# Mutating a helical minibinder against a YdhG-like protein

The target is a YdhG-like domain-containing protein from Pseudomonadota. Its site spans strands and loops, combining hydrophobic and aromatic surfaces with polar and basic side chains.

Target sequence: MGKYKAKTQATVASVTGFIDSIENDSRREDARTLVRIFKDATGWQPRMWGPSIIGFGVYHYTYDSGHSGSMCATGFSPRKANFAIYAADFPGRADLLKKLGKHRSGAGQCLYVNKLADVRVDVLAEILRKSLVELRKQWPVTVS

Starting binder, 63 residues: MEFLEELKKLPYPGEWEEAENLFELASKLMEVFFAAPEKKDPEAVEKAEKAFEKLYEELEKNQ

In silico complex, binder last:
């Protein structure tokens, strides 16, 4: 199987430990709040993907060449000065971004937010939900 | 192969200067997996998969 093989036994515990290791109090609390927002929007538990990505769910891709693999369906990464949010594109994304509040859009449809106080949480949750609907049209998505 | 050198050409040069550690490199690799469907490149995805495998190996060695 060509899928990425994450380390299974430490994923949930590693998420808590990773967040607890964030030195800045307000950024640590924002990370905890983001976990709640993602859990509420997806219905899934978080897992670590790599050293710094808190991911939810799994999507399974197969290209025409036969190459296949998997990655978290959505997630976020606390960075030094912001949070990177990973969510697939969907129709109407631009309209929701206009309502979101302060943000930056990056390559590959990544979304960057300096702090949660800058954004409307209800709009962020809607972005996550619509992103998953669209992702499921393209690839199979599972809990894990 | 030096796929990390290729990934450092992404549009966030300031982040690359601060992202010499594994955390920021992992975050950059995620952009490959979340590219718009018509822009996805199977070879780039395969390189990113191998990079994530390497990152996991490094994390296990340093635990």
């Amino acid at each position: 199987m060509g899928k990425y093989k994450a380390k299974t036994q430490a994923t949930v515990a590693s998420v808590t430990g990773f967040i607890d290791s964030i030195e800045n109090d307000s950024r640590r609390e924002d990370a905890r709040t983001l976990v709640r927002i993602f859990k509420d929007a997806t219905g899934w538990q978080p897992r670590m993907w790599g050293p710094s990505i808190i991911g939810f769910g799994v999507y399974h891709y197969t290209y025409d060449s036969g190459h296949s693999g998997s990655m978290c369906a959505t997630g976020f990464s606390p960075r030094k000065a912001n949070f990177a949010i990973y969510a697939a594109d969907f129709p109407g994304r631009a309209d929701l971004l206009k309502k979101l509040g302060k943000h930056r859009s990056g390559a590959g449809q990544c979304l960057y937010v300096n702090k949660l106080a800058d954004v409307r949480v209800d709009v962020l949750a809607e972005i996550l939900r619509k992103s998953l609907v669209e992702l499921r049209k393209q690839w199979p998505v599972t809990v894990s | 192969m030096e796929f990390l050198e290729e990934l450092k050409k992404l549009p966030y040069p300031g982040e690359w200067e601060e992202a010499e550690n594994l955390f920021e490199l992992a975050s950059k690799l995620m952009e490959v997996f979340f590219a718009a469907p018509e822009k996805k490149d199977p070879e780039a995805v395969e390189k990113a998969e191998k990079a994530f495998e390497k990152l996991y190996e490094e994390l296990e060695k340093n635990q």

The binder presents its second and third helices to target residues including Pro51, Tyr61, Met71, Arg79 and Tyr86. All structures and outcomes here come from computational predictions of the interface, not from measurement. Each design is made from, and compared with, the best so far, called the reference.

1. The first design puts leucine in place of Glu15, a binder loop residue with no stable target contact. Predicted binding comes out about equal to that of the reference, so glutamate stays. Leucine also finds no lasting partner, which probably explains why the change in chemistry matters little.

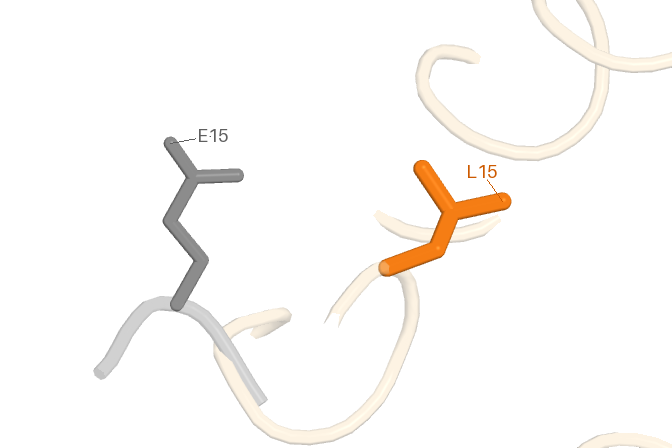
Leucine in place of Glu15, with the old binder overlaid on the new pose; old side chains are gray, new ones orange and target residues blue, though none is near enough to appear here. Here and below, any dashes link polar atoms that lie close in one sampled model; some don't hold up in repeat predictions, and the text doesn't count them.

2. In the second helix, lysine replaces Phe23, which lies against the target's Phe18, Pro51 and Ser52, and glutamine replaces Glu38, which has no regular partner. Together they improve predicted binding, and this design becomes the reference. Lys23 still touches Pro51 and Ser52, and its backbone now hydrogen-bonds to Ser52. Target Arg79 trades a salt bridge with binder Glu24 for one with Glu31 and gains a bond to the backbone of binder Ser27. Gln38 makes no lasting contact. The revised polar network may account for the gain, but neither mutation is tested alone.

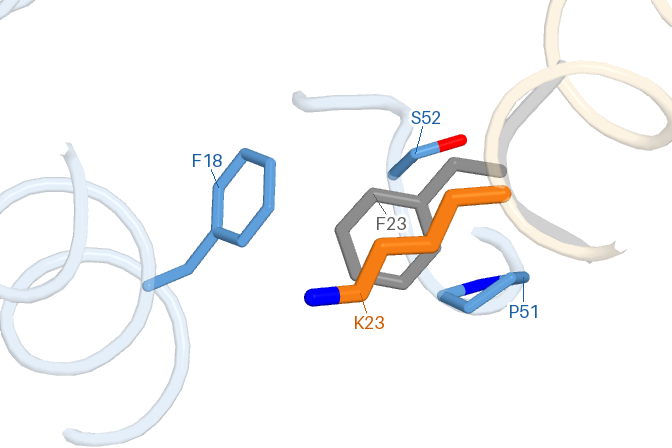
Lysine in place of Phe23, beside target Phe18, Pro51 and Ser52.

3. Tyrosine takes the place of Pro13, a loop residue without a steady partner, and tryptophan that of Met30, which rests on the target's Ile53, Met71 and Tyr86. Next to the reference, this variant is predicted to bind worse and is set aside. Tyr13 only grazes the target. Trp30 reaches additional residues, including target Lys7 and Trp49, but leaves Tyr86, while binder Lys23 and Ser27 lose hydrogen bonds. The bulky indole may shift the helix, so broader contact need not mean a better fit.

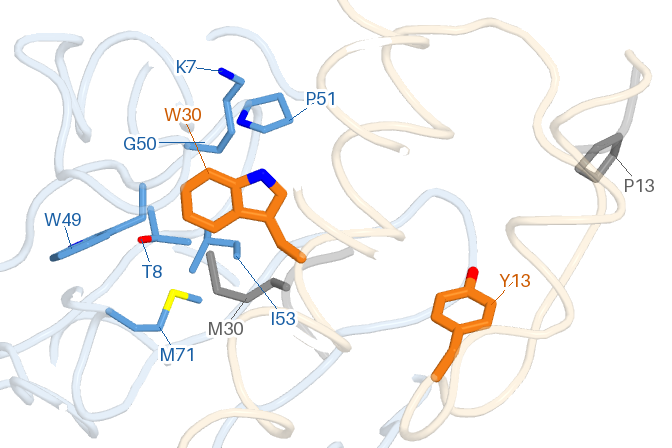
Tryptophan in place of Met30 and tyrosine in place of Pro13, with target Lys7, Trp49, Ile53 and Met71.

4. Glutamine replaces Phe34, whose ring projects from the second helix among the target's Tyr59, Cys72, Ala73, Thr74, Tyr86 and Ala87. This mutation greatly weakens the predicted interaction, and phenylalanine stays. The binder can no longer be placed reliably on the target. A polar amide is presumably a poor substitute for a ring in this largely nonpolar setting.

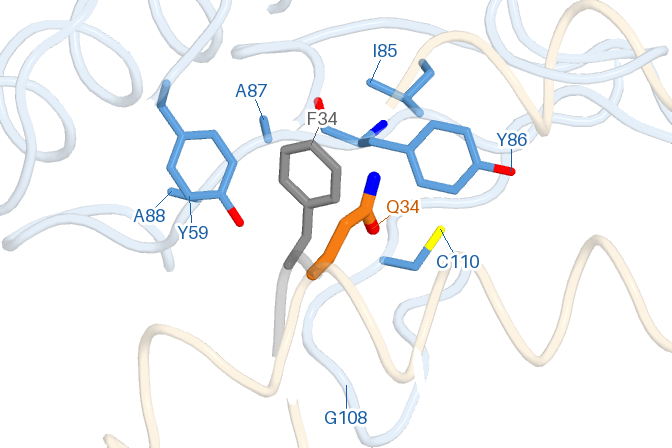
Glutamine in place of Phe34, overlaid on the earlier pose near target Tyr59, Tyr86 and Ala87.

5. Serine now replaces the same Phe34, removing its ring from target Tyr59, Tyr86 and their neighbors. For this binder, the mutation severely hinders modelled binding and is discarded. Again no dependable bound arrangement emerges. The two polar replacements differ in size but fare alike, suggesting a need for hydrophobic bulk.

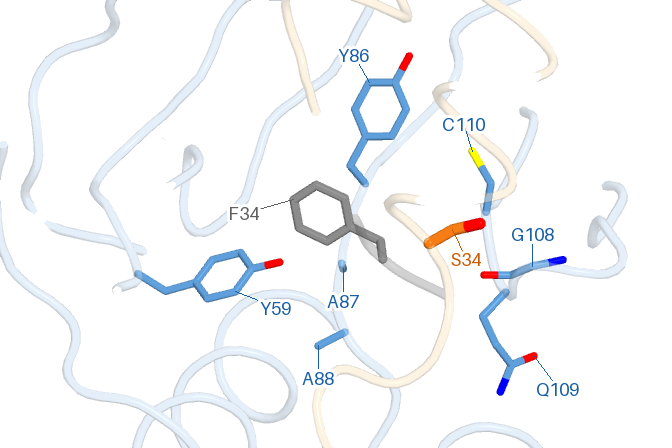
Serine in place of Phe34, overlaid on the earlier pose near target Tyr59, Tyr86 and Cys110.

6. Valine takes the place of Lys23, which contacts target Pro51 and bonds through its backbone to Ser52. The predicted interaction suffers, so lysine remains. Valine touches only Ser52, without the hydrogen bond, and the backbone of binder Ser27 releases target Arg79. A short, beta-branched side chain probably lacks the reach of lysine or phenylalanine, and it is also less suited to a helix.

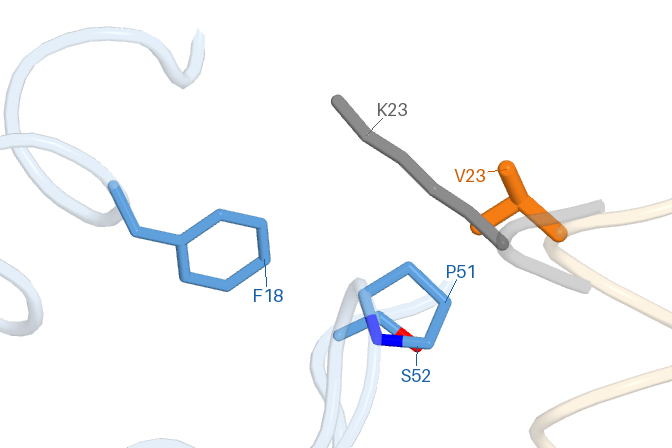
Valine in place of Lys23, with target Phe18, Pro51 and Ser52.

7. Tryptophan replaces Ala26, which sits against target Pro51, and glutamine replaces Ser27, which hydrogen-bonds to target Ser77, Arg79 and Tyr86. With this pair, computed binding comes out far weaker than for the reference, and neither is kept. The complex is too uncertain for contacts to be assigned. Enlarging adjacent small residues plausibly crowds the second helix off the surface, though their separate effects are unknown.

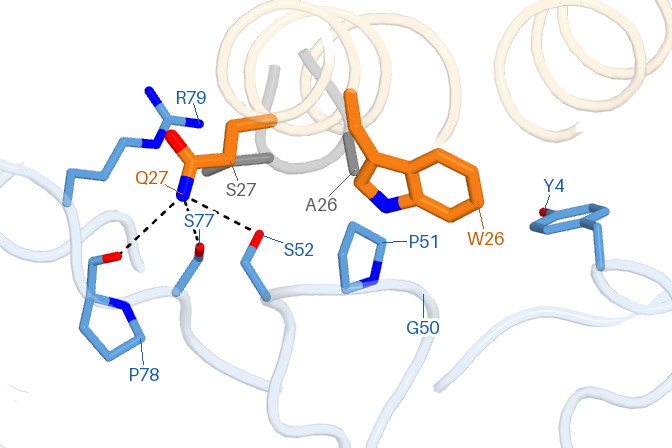
Tryptophan in place of Ala26 and glutamine in place of Ser27, near target Pro51, Ser52, Ser77 and Arg79.

8. In the third helix, isoleucine replaces Pro42, which touches target Tyr63, and glutamate replaces Tyr56, which contacts target Lys5 and bonds to the backbone of Gly50. When introduced together, they improve predicted binding, giving a new reference. Ile42 reaches both Tyr63 and His67 of the target, whereas Glu56 makes only glancing contact. Binder Gln38 also gains a bond to the backbone of target Asp89. Isoleucine's wider coverage of the aromatic rings is a possible cause, but the gain belongs to the pair.

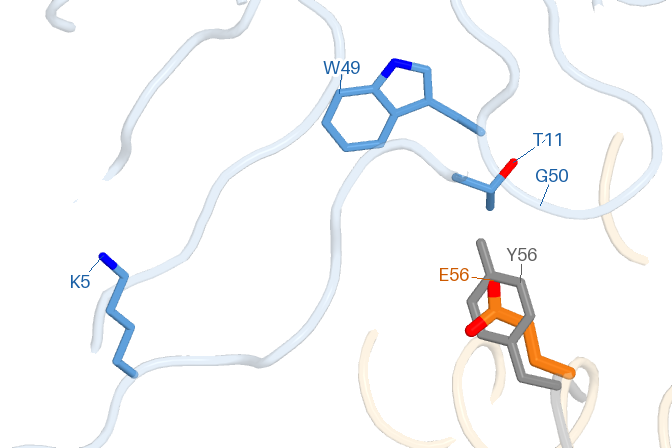
Glutamate in place of Tyr56, with target Lys5, Thr11, Trp49 and Gly50.

9. Isoleucine replaces Phe33 and threonine replaces Pro37, both late in the second helix. Phe33 lies on target Met71 and bonds through its backbone to Tyr59, while Pro37 touches target Tyr59 and Trp139. Next to the reference, the variant is expected to bind worse and is dropped. Thr37 forms hydrogen bonds with target Tyr59 and Tyr63, but Ile33 keeps only the Met71 contact. Losing the ring, or adding two beta-branched residues to a helix, may outweigh the new bonds.

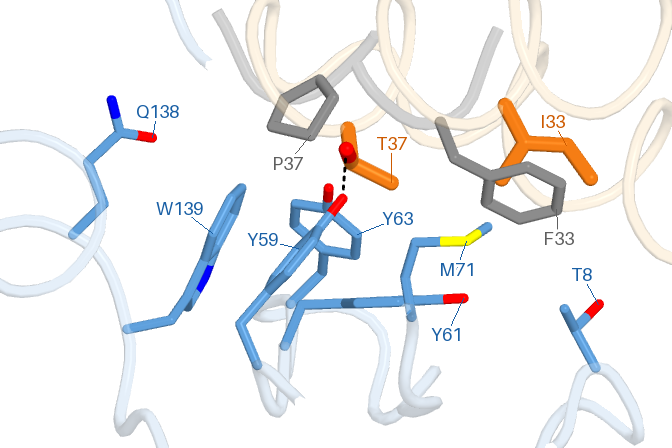
Isoleucine in place of Phe33 and threonine in place of Pro37, with target Tyr59, Tyr61, Tyr63 and Met71.

10. Proline replaces Glu31 and alanine replaces Phe34. Glu31 forms a salt bridge with target Arg79 and a hydrogen bond with Tyr112, while Phe34 covers the patch around target Tyr86. The pair sharply weakens the modelled interaction and is not retained. No trustworthy pose remains. Removing the ring fits the earlier losses at position 34, and proline may add harm by removing the charge and distorting the helix.

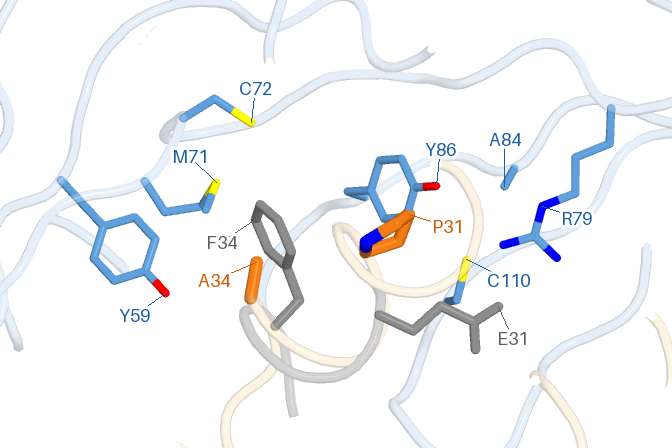
Proline in place of Glu31 and alanine in place of Phe34, overlaid on the earlier pose near target Arg79, Tyr86 and Cys110.

11. Tyrosine takes the place of Gln38, which bonds to the backbone of target Asp89, and phenylalanine that of Leu55, which rests on target Pro51. For this binder, the combination greatly hinders predicted binding, and the reference stands. Tyr38 exchanges the hydrogen bond for contact with target Ala88 and Leu135, while Phe55 stays on Pro51. The lost bond and added bulk may contribute, but the contacts do not explain so large a decline.

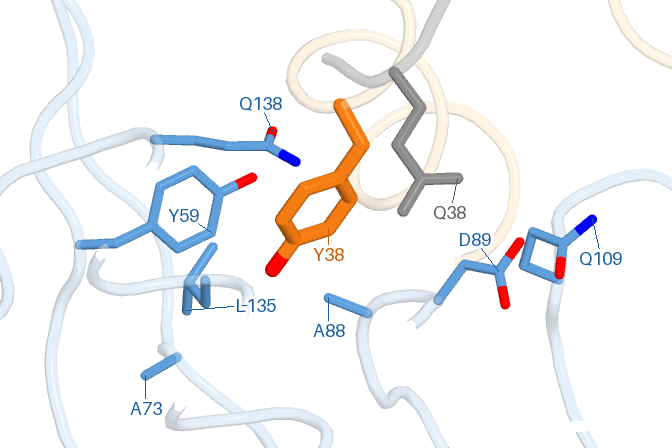
Tyrosine in place of Gln38, with target Ala88, Asp89 and Leu135.

12. Glutamate replaces Ser27, the partner of target Ser77, Arg79 and Tyr86, and leucine replaces Met30, which spans target Ile53, Met71 and Tyr86. The computed interaction suffers badly, so both are discarded. Glu27 forms a salt bridge with Arg79 and a bond to target Ser52, but gives up Ser77 and Tyr86. Leu30 reaches only Ile53. An attractive charge pair apparently cannot make up for the lost hydrogen bonds and packing.

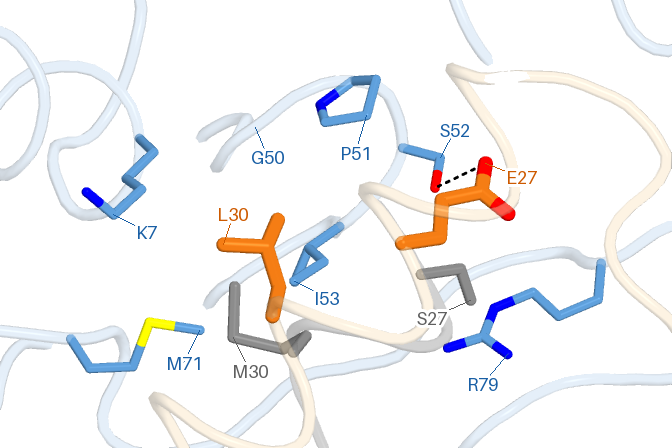
Glutamate in place of Ser27 and leucine in place of Met30, with target Ser52, Ile53, Met71 and Arg79.

13. Methionine replaces the same hydrogen-bonding Ser27, and threonine replaces Glu46, which meets target His67 from the third helix. Predicted binding comes out far weaker than for the reference, which is kept. Met27 leans on target Ser52 and Arg79 without hydrogen bonds, and Thr46 has no stable partner. Binder Lys23 and Ala26 also lose contacts, as in design 12, suggesting that a long residue at position 27 can unseat its neighbors.

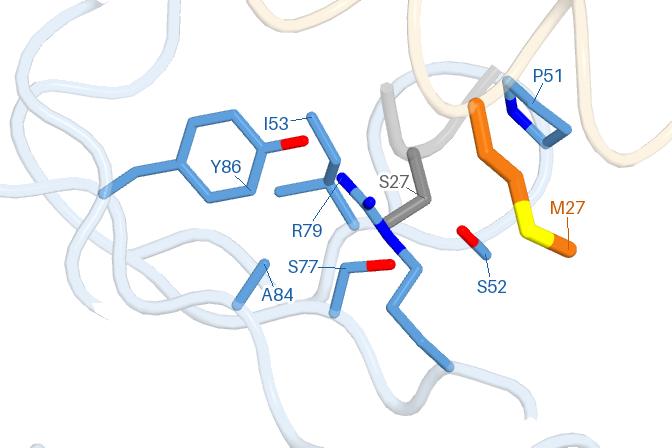
Methionine in place of Ser27, with target Pro51, Ser52, Ser77, Arg79 and Tyr86.

14. Glutamine takes the place of Pro37, which touches target Tyr59 and Trp139. Introduced alone, it improves predicted binding, and the design becomes the reference. Gln37 hydrogen-bonds to target Tyr59 and Tyr63 and lies against Tyr61. Binder Glu31 gains a bond to the backbone of target Ala107, although binder Phe33 loses its backbone bond and Phe34 some packing. The flexible amide, both a donor and an acceptor, probably suits the clustered tyrosine hydroxyls.

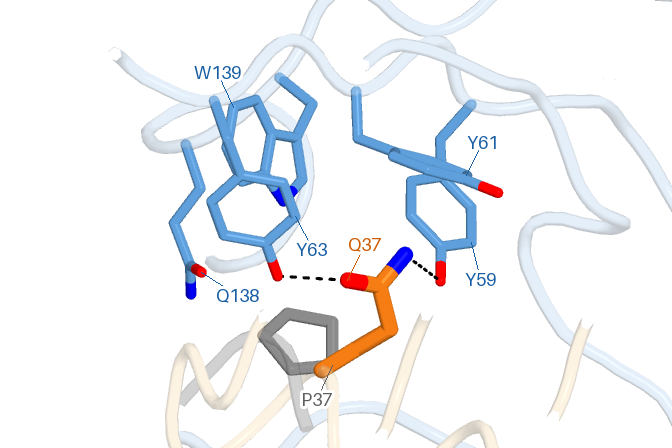
Glutamine in place of Pro37, with target Tyr59, Tyr61, Tyr63 and Trp139.

15. Methionine again replaces Ser27, still bonded to target Ser77, Arg79 and Tyr86, this time as the sole mutation. Next to the reference, the variant is predicted to bind worse, so serine stays. Met27 touches target Ser52, Ser77 and Arg79, but of the hydrogen bonds only that from its backbone to Tyr86 survives. This isolates a cost at position 27, most likely from losing a small hydroxyl-bearing side chain in a polar niche.

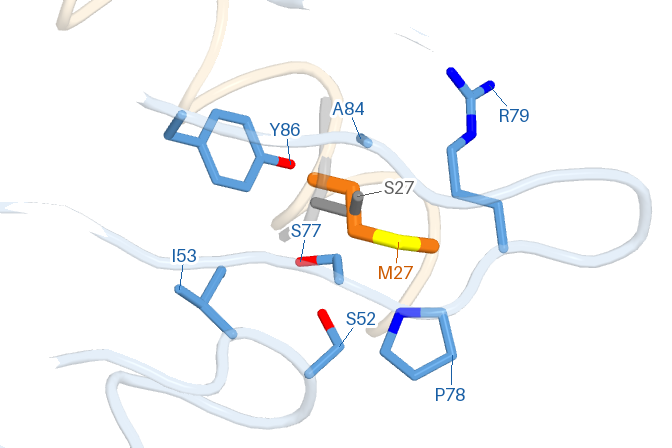
Methionine in place of Ser27, beside target Ser52, Ser77, Arg79 and Tyr86.

16. Leucine replaces Glu56, which only brushes target Lys7, Gly50 and Pro51. This mutation leaves the predicted interaction essentially alone, and glutamate is retained. Leu56 likewise skims Gly50 and Pro51. Presumably neither side chain is buried enough for its polarity to matter much.

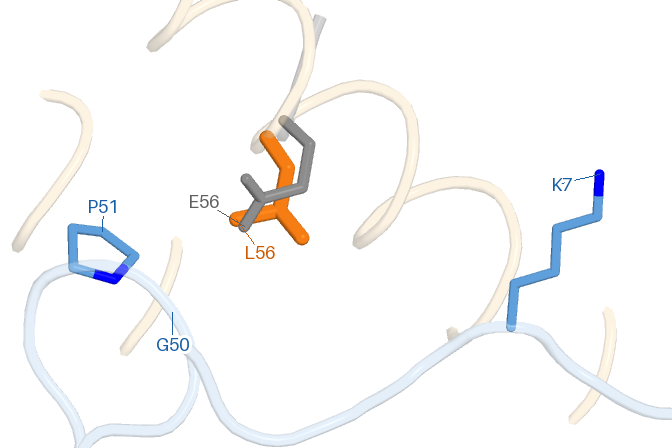
Leucine in place of Glu56, with target Lys7, Gly50 and Pro51.

17. Lysine replaces Ala35, which lightly touches target Gly108, and tryptophan replaces the peripheral Glu56. For this binder, the pair hinders modelled binding and is not adopted. Lys35 just reaches target Ala107, while Trp56 settles against target Lys7 and Gly50. These contacts offer no clear explanation, and neither mutation can be singled out.

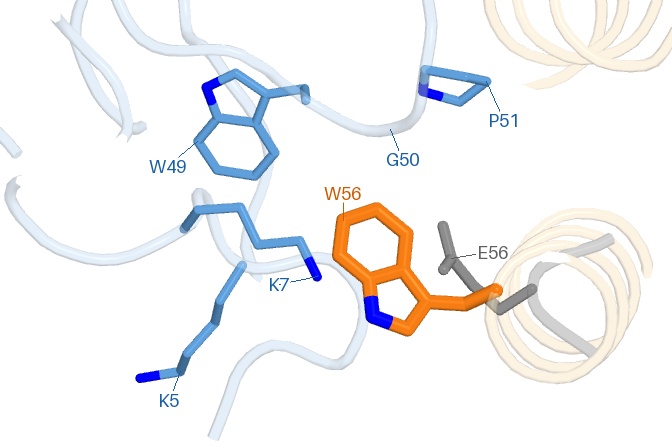
Tryptophan in place of Glu56, with target Lys7, Trp49, Gly50 and Pro51.

The best overall is design 14, which is predicted to bind far better than the starting binder. It carries Lys23, Gln37, Gln38, Ile42 and Glu56, and its interface is modelled with confidence.

Final binder: MEFLEELKKLPYPGEWEEAENLKELASKLMEVFFAAQQKKDIEAVEKAEKAFEKLEEELEKNQ

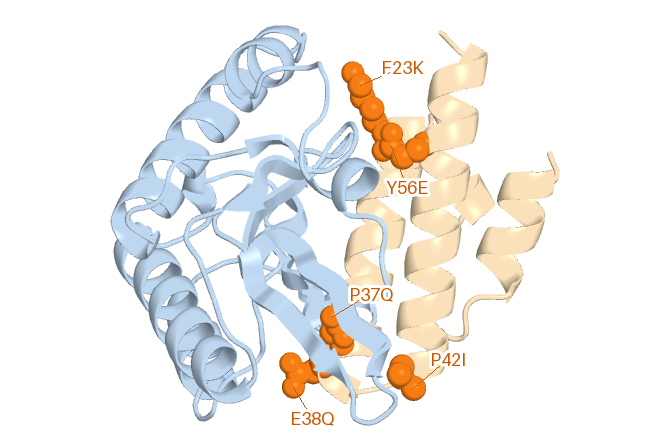
The final complex, with the target pale blue, the binder pale orange and side chains that differ from the start as orange spheres.

The predictions favor a binder whose second helix carries the interface. At its center, a small Ser27 bonds to target Ser77, Arg79 and Tyr86, and an acidic Glu31 pairs with Arg79. A flexible, hydrophobic Met30 and aromatic Phe33 and Phe34 cover the surface around target Met71 and Tyr86. At one end, a long Lys23 and a compact Ala26 meet target Pro51. At the other, glutamines at positions 37 and 38 reach the target's tyrosine cluster and the backbone of Asp89. The third helix supports them, with aliphatic Ile42 and acidic Glu46 and Glu49 around target His67, and Leu55 and Leu59 on Pro51.

Binder positions 15 and 56 accept either glutamate or leucine. The predictions argue most clearly against polar replacements for Phe34, longer side chains at position 27 and valine at position 23. Paired mutations also suggest caution over reshaping Met30, enlarging Ala26 or putting proline in the middle of the binding helix.